# Fitting an antibody Fv to a charged and aromatic surface

A site that mixes arginines and lysines with acidic and aromatic residues poses a chemical problem: a binder must cover the nonpolar surfaces while replacing the water it strips from the charges. Here that site lay on the helices and loops of the cytochrome c oxidase assembly factor 6 homolog from Bursaphelenchus. Every structure and binding outcome below was predicted by computation, not measured.

Target sequence: MSSEVPETSLKTNRKECYRARDEYLNCMDENEGDEKKCRALMVQFKSKCPASWVPHFIRKHEFGKYKNKLVEEGVLSADEKYMGTKKV

Starting Fv: VH: QVQLVESGGGVVQPGRSLRLSCAASGFTFDDYAMHWVRQAPGKGLEWVALIMAEFGVKYYADSVKGRFTISRDNSKNTVYLQVNTLRAEDTALYYCARDLKGSGGVTTDAMDYWGQGTLVTVSS VL: QSVLTQPPSVSAAPGQMVTISCSGSSSNLVKDDFSWYQHLPGTAPKLLIYDNNKRPSGIPDRFSGSKSGTSVTLGITGLQTGDEADYYCGTWDDSKDTLVFGGGTKLTVL

Numbering ran sequentially along each chain, without an antibody scheme. Binder residues are labelled heavy-chain or light-chain. Each mutant was compared with the parent sequence, the best design up to that point.

## Heavy-chain E to D at position 54 and G to S at 104; light-chain W to D at 92

Heavy-chain E54, in CDR-H2, hydrogen-bonded to target H56 and formed a salt bridge with K60. Heavy-chain G104, in CDR-H3, only grazed the target, while light-chain W92, in CDR-L3, lay against target R14 and K15.

The mutant ranked worse, and its pose shifted. Heavy-chain D54 kept the same partners, heavy-chain S104 engaged target Y82 and G84, and light-chain D92 paired with target K15 but left R14. The new contacts may not have repaid the lost aromatic packing.

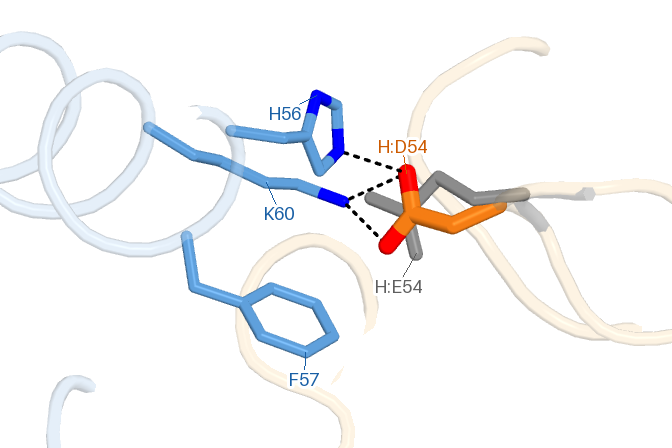
Heavy-chain E to D at position 54 near target H56, F57 and K60, with the old side chain gray, the new one orange and target residues blue. Here and below, any dashes link polar atoms that lie close in one sampled model; a bond that most other predictions lack is treated as absent in the text.

## Heavy-chain Y to D at position 59, V to T at 106 and D to F at 109

Heavy-chain Y59, in CDR-H2, rested against target R14. In CDR-H3, heavy-chain V106 brushed target R21 and G84, and heavy-chain D109 formed salt bridges with target R14 and K15.

Predicted affinity fell sharply, and the complex could not be modelled reliably. Removing two partners of target R14 together was a plausible cause.

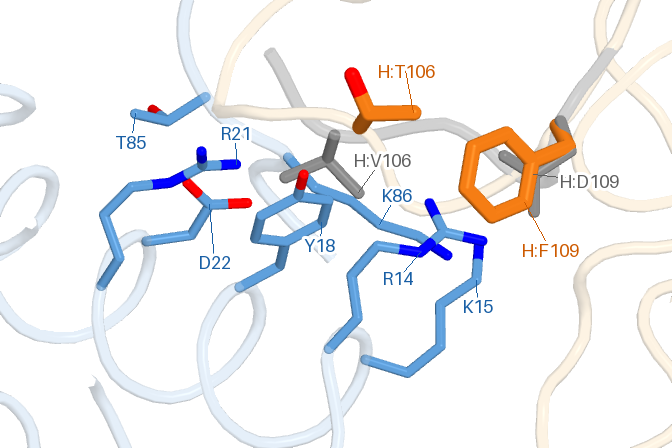
Heavy-chain V to T at position 106 and D to F at 109, laid onto the earlier pose near target R14, K15 and R21.

## Heavy-chain F to K at position 27; light-chain D to R at 32 and W to D at 92

Heavy-chain F27, in CDR-H1, had no lasting target contact. Light-chain D32, in CDR-L1, touched target K15, and light-chain W92 covered target R14 and K15.

This combination ranked far worse and gave no dependable pose. An added positive charge near target K15 may have compounded the loss of the tryptophan.

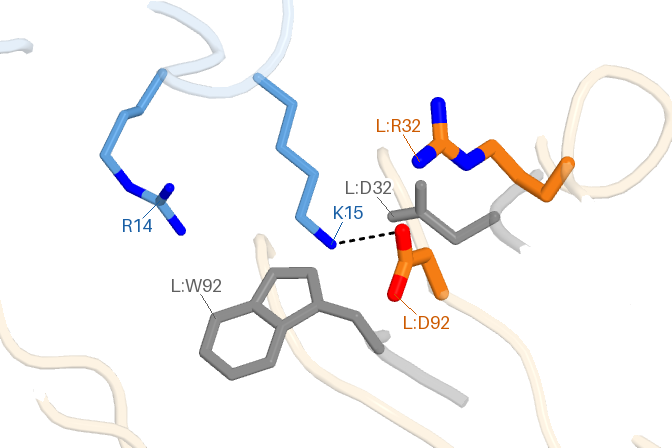
Light-chain W to D at position 92 and D to R at 32, near target R14 and K15.

## Heavy-chain Y to G at position 59

This mutation removed the ring resting against target R14. It was expected to hurt severely, and the binder's placement became uncertain. The ring's packing with arginine probably mattered, although glycine could also have loosened CDR-H2.

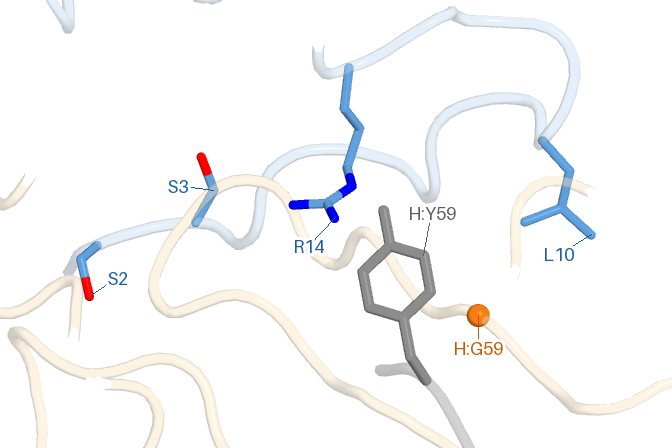
Heavy-chain Y to G at position 59, near target L10 and R14.

## Light-chain W to A at position 92

Alanine replaced the tryptophan covering target R14 and K15. Predicted affinity fell. Light-chain A92 only skimmed target K15, suggesting that these long basic side chains favored a broad surface to lie against.

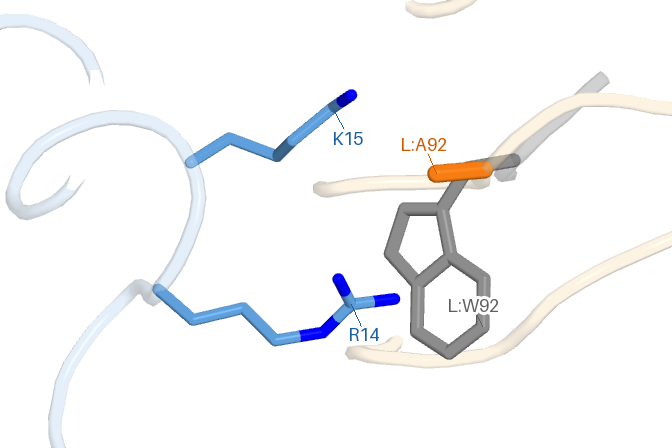
Light-chain W to A at position 92, near target R14 and K15.

## Heavy-chain G to T at position 104 and V to S at 106; light-chain D to E at 94

Heavy-chain G104 and V106 made only glancing contacts around target R21 and G84. Light-chain D94, in CDR-L3, hydrogen-bonded to target N13.

The mutant ranked far better and became the parent sequence. Heavy-chain T104, S106 and the unchanged S103 all hydrogen-bonded to target R21. The threonine also met target Y82 and bonded backbone to backbone with G84, while the new serine lay against target Y18. Light-chain E94 kept its bond to target N13, touched K15 and formed a salt bridge with R19, despite approaching the like-charged E16. Small hydroxyl groups plausibly suited the hydrogen-bond donors of target R21, but no mutation could be credited alone.

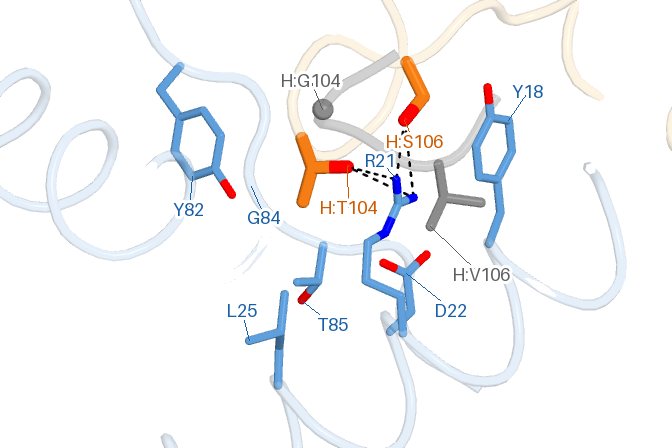
Heavy-chain G to T at position 104 and V to S at 106, near target Y18, R21, Y82 and G84.

## Heavy-chain G to W at position 105

Heavy-chain G105, in CDR-H3, lightly touched target K60 and Y82. The replacement was expected to hurt. Tryptophan reached target R21, L25, F57, K60, H61 and Y82, but heavy-chain S103 lost its bond to target R21 and heavy-chain T104 lost packing. The ring apparently displaced more useful contacts.

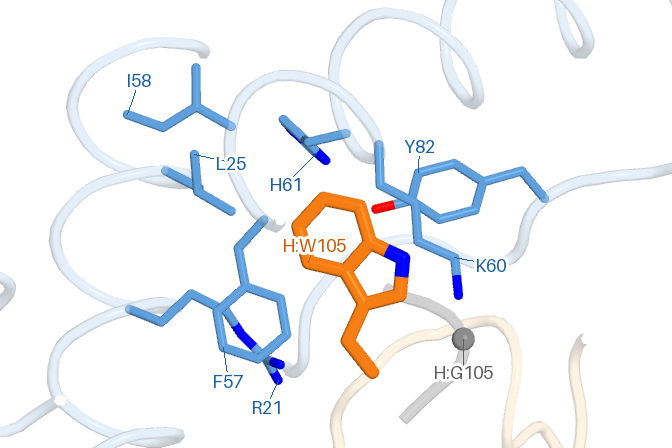
Heavy-chain G to W at position 105, among target R21, F57, K60 and Y82.

## Heavy-chain F to G at position 55

Heavy-chain F55, in CDR-H2, nestled against target W53, H56 and F57. Without its ring, predicted affinity fell steeply. Glycine held no persistent contact, implying that this aromatic cluster was an anchor.

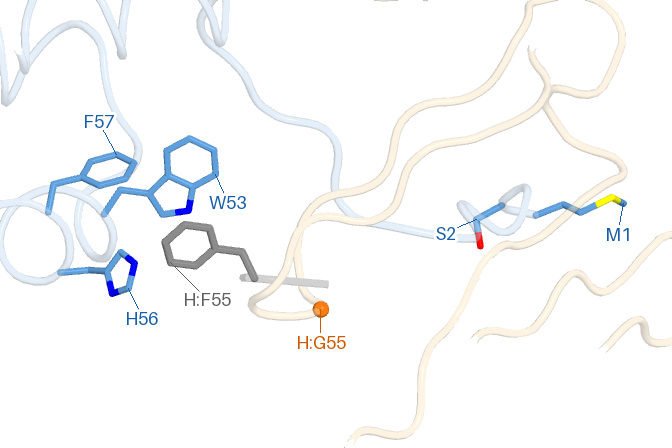
Heavy-chain F to G at position 55, near target W53, H56 and F57.

## Heavy-chain E to T at position 54, V to I at 57 and S to D at 103

Heavy-chain E54 bonded to target H56 and K60, and heavy-chain V57 touched target W53. Heavy-chain S103 engaged target R21 and T85.

The mutant ranked worse. In a shifted pose, threonine kept only packing with target H56, isoleucine added target E7, and aspartate did not pair with target R21. The lost polar bonds probably outweighed the gains.

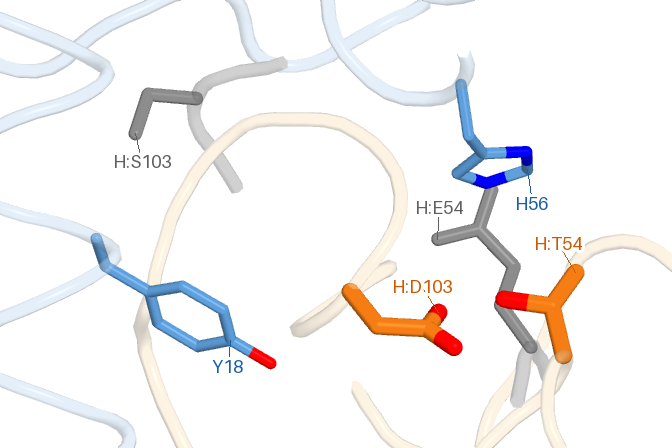
Heavy-chain S to D at position 103 and E to T at 54, near target Y18 and H56, with the old binder laid onto the new pose.

## Heavy-chain S to W at position 106 and T to L at 107; light-chain D to A at 32

Heavy-chain S106 and T107 hydrogen-bonded to target R21 and R14, respectively. In this parent sequence, light-chain D32 formed a salt bridge with target K15.

A large fall in predicted affinity followed. The pose moved, tryptophan and leucine met the arginines without hydrogen bonds, and alanine lost contact. Bulk seemed a poor substitute for hydroxyl groups here, though the effects were not separated.

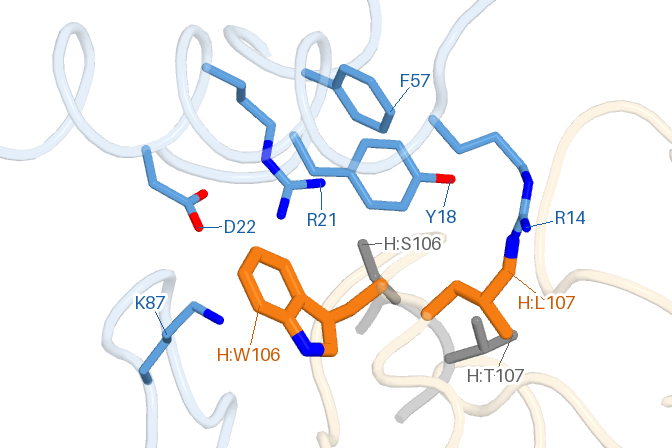
Heavy-chain S to W at position 106 and T to L at 107, near target R14, Y18, R21 and D22.

## Heavy-chain G to D at position 105

Aspartate replaced the glycine that grazed target K60 and Y82. Predicted affinity rose, and this mutant became the parent sequence.

Heavy-chain D105 fitted against target K60, Y82 and M83 and hydrogen-bonded to the M83 backbone. Elsewhere, heavy-chain K58 gained a salt bridge with target E7. Unlike tryptophan, aspartate was apparently compact enough to add contacts without displacing its neighbors. Its charge may have suited target K60, although no salt bridge was modelled between them.

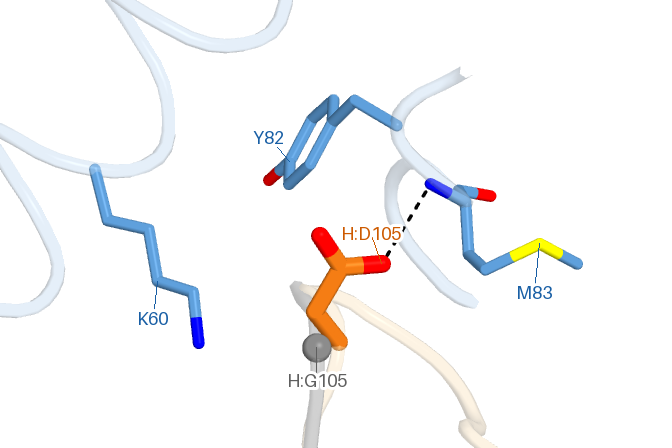
Heavy-chain G to D at position 105, near target K60, Y82 and M83.

## Heavy-chain T to S at position 107 and D to H at 109; light-chain E to D at 94

Heavy-chain T107 bonded to target R14, and heavy-chain D109 paired with target R14 and K15. Light-chain E94 spanned target N13, K15 and R19.

The result ranked far worse, with an altered pose. Serine made only faint contacts, histidine offered just a hydrogen bond to target R14, and aspartate retained only target N13. The missing salt bridges were a likely cause.

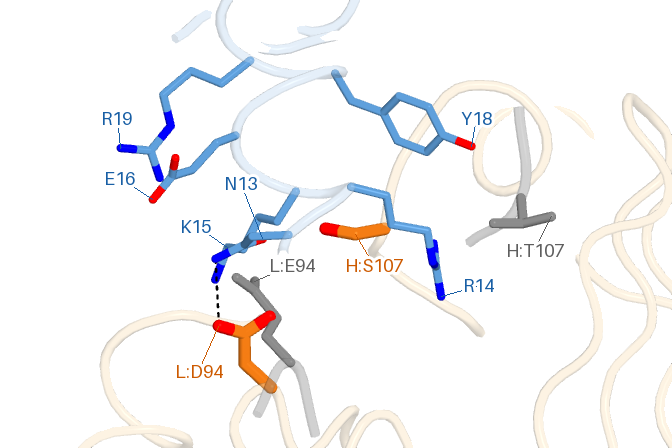
Light-chain E to D at position 94 and heavy-chain T to S at 107, near target N13, R14, K15 and R19.

## Light-chain D to T at position 32

Light-chain D32 lay against target K15. The mutation was expected to hurt. Threonine made no stable contact, and neighboring light-chain K31 lost its salt bridge with target E16, so the aspartate may have helped position CDR-L1.

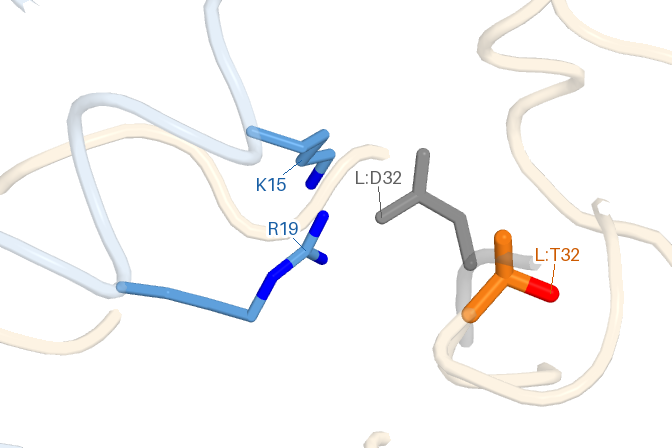
Light-chain D to T at position 32, near target K15 and R19.

## Heavy-chain F to L at position 55, K to R at 58 and S to L at 106

Heavy-chain F55 met the target's aromatic cluster, heavy-chain K58 paired with target E7, and heavy-chain S106 engaged target Y18 and R21.

Predicted affinity fell greatly, and the binder shifted. Heavy-chain L55 missed target F57, the arginine left target E7, and heavy-chain L106 traded its bond with target R21 for contact with W53 and F57. Disturbing the aromatic and polar patches together probably contributed.

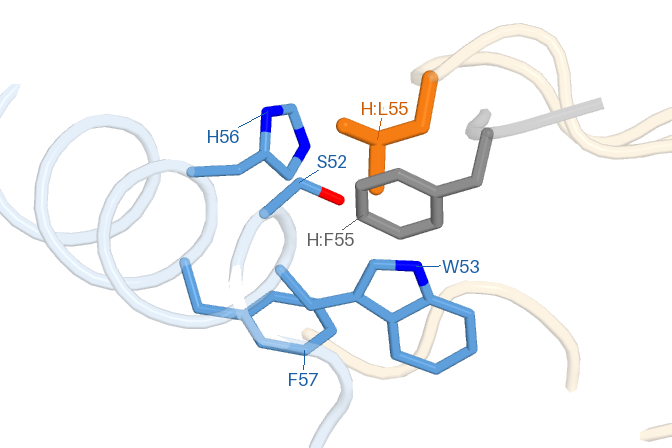
Heavy-chain F to L at position 55, near target W53, H56 and F57.

## Heavy-chain F to Y at position 55

This mutation added a hydroxyl to the ring contacting target W53, H56 and F57. The mutant ranked far worse. Tyrosine bonded to the target S52 backbone and kept W53 but left H56 and F57, and some CDR-H3 contacts disappeared. Accommodating the hydroxyl may have drawn the ring out of place.

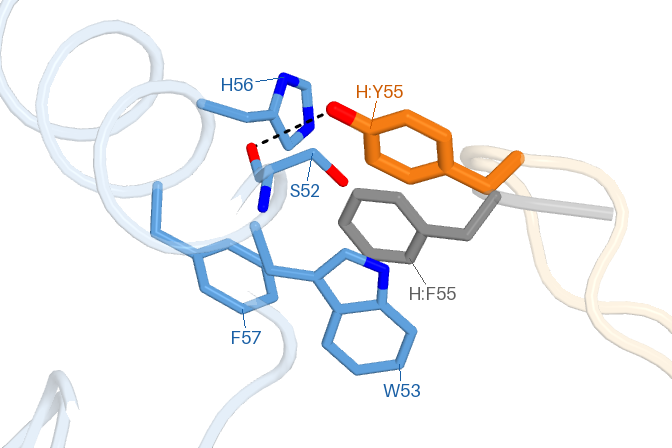
Heavy-chain F to Y at position 55, near target S52, W53, H56 and F57.

## Heavy-chain K to W at position 101

Heavy-chain K101, in CDR-H3, made only marginal contact with target M83. Tryptophan was expected to hurt badly, and no trustworthy pose emerged. The contacts did not explain so large an effect.

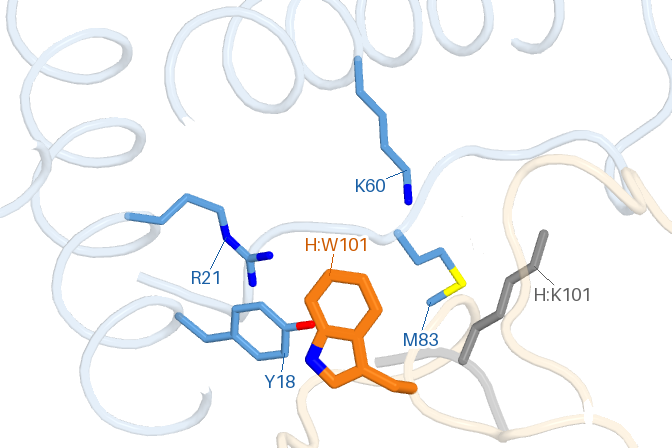
Heavy-chain K to W at position 101, near target Y18, R21, K60 and M83.

## Heavy-chain K to S at position 58

Heavy-chain K58, in CDR-H2, formed a salt bridge with target E7. Predicted affinity was essentially unchanged, and the parent sequence was retained. Serine lost the contact, suggesting that this ion pair with a target loop contributed little.

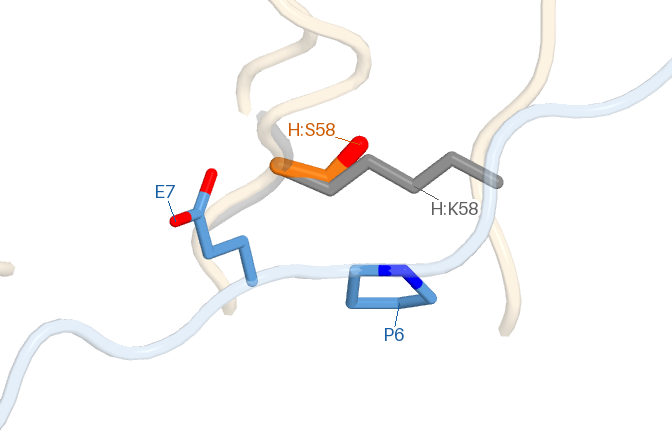
Heavy-chain K to S at position 58, near target P6 and E7.

## The resulting design and the target's preferences

The best design ranked far better than the start. It carried heavy-chain G to T at position 104, G to D at 105 and V to S at 106, plus light-chain D to E at 94.

Final Fv: VH: QVQLVESGGGVVQPGRSLRLSCAASGFTFDDYAMHWVRQAPGKGLEWVALIMAEFGVKYYADSVKGRFTISRDNSKNTVYLQVNTLRAEDTALYYCARDLKGSTDSTTDAMDYWGQGTLVTVSS VL: QSVLTQPPSVSAAPGQMVTISCSGSSSNLVKDDFSWYQHLPGTAPKLLIYDNNKRPSGIPDRFSGSKSGTSVTLGITGLQTGDEADYYCGTWDESKDTLVFGGGTKLTVL

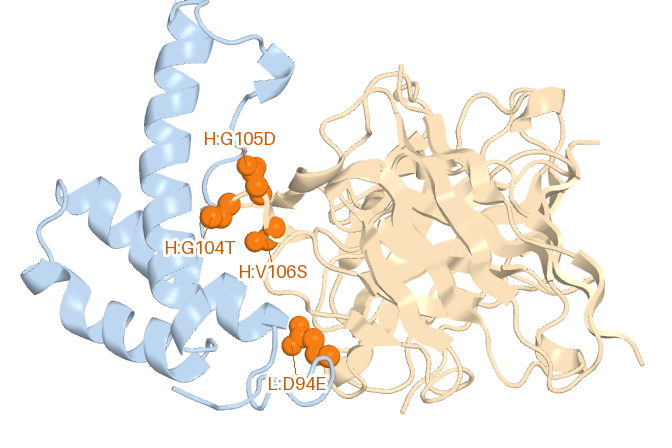
The final complex, with the target pale blue, the binder pale orange and side chains that differ from the start as orange spheres.

The predictions favored phenylalanine at heavy-chain 55 against target W53, H56 and F57, and the rings of heavy-chain Y59 and light-chain W92 against target R14. They also favored aspartate at heavy-chain 105, beside target K60 and M83, and at light-chain 32, beside target K15.

Combined mutations pointed, less directly, to small hydroxyl side chains at heavy-chain 103, 104, 106 and 107 for target R21 and R14. They likewise supported acids at heavy-chain 54 and 109 and light-chain 94, facing the target's basic residues.

Heavy-chain 58 tolerated serine. The predictions disfavored stripping away the anchoring rings, placing tyrosine at heavy-chain 55, or introducing tryptophan at heavy-chain 101 or 105.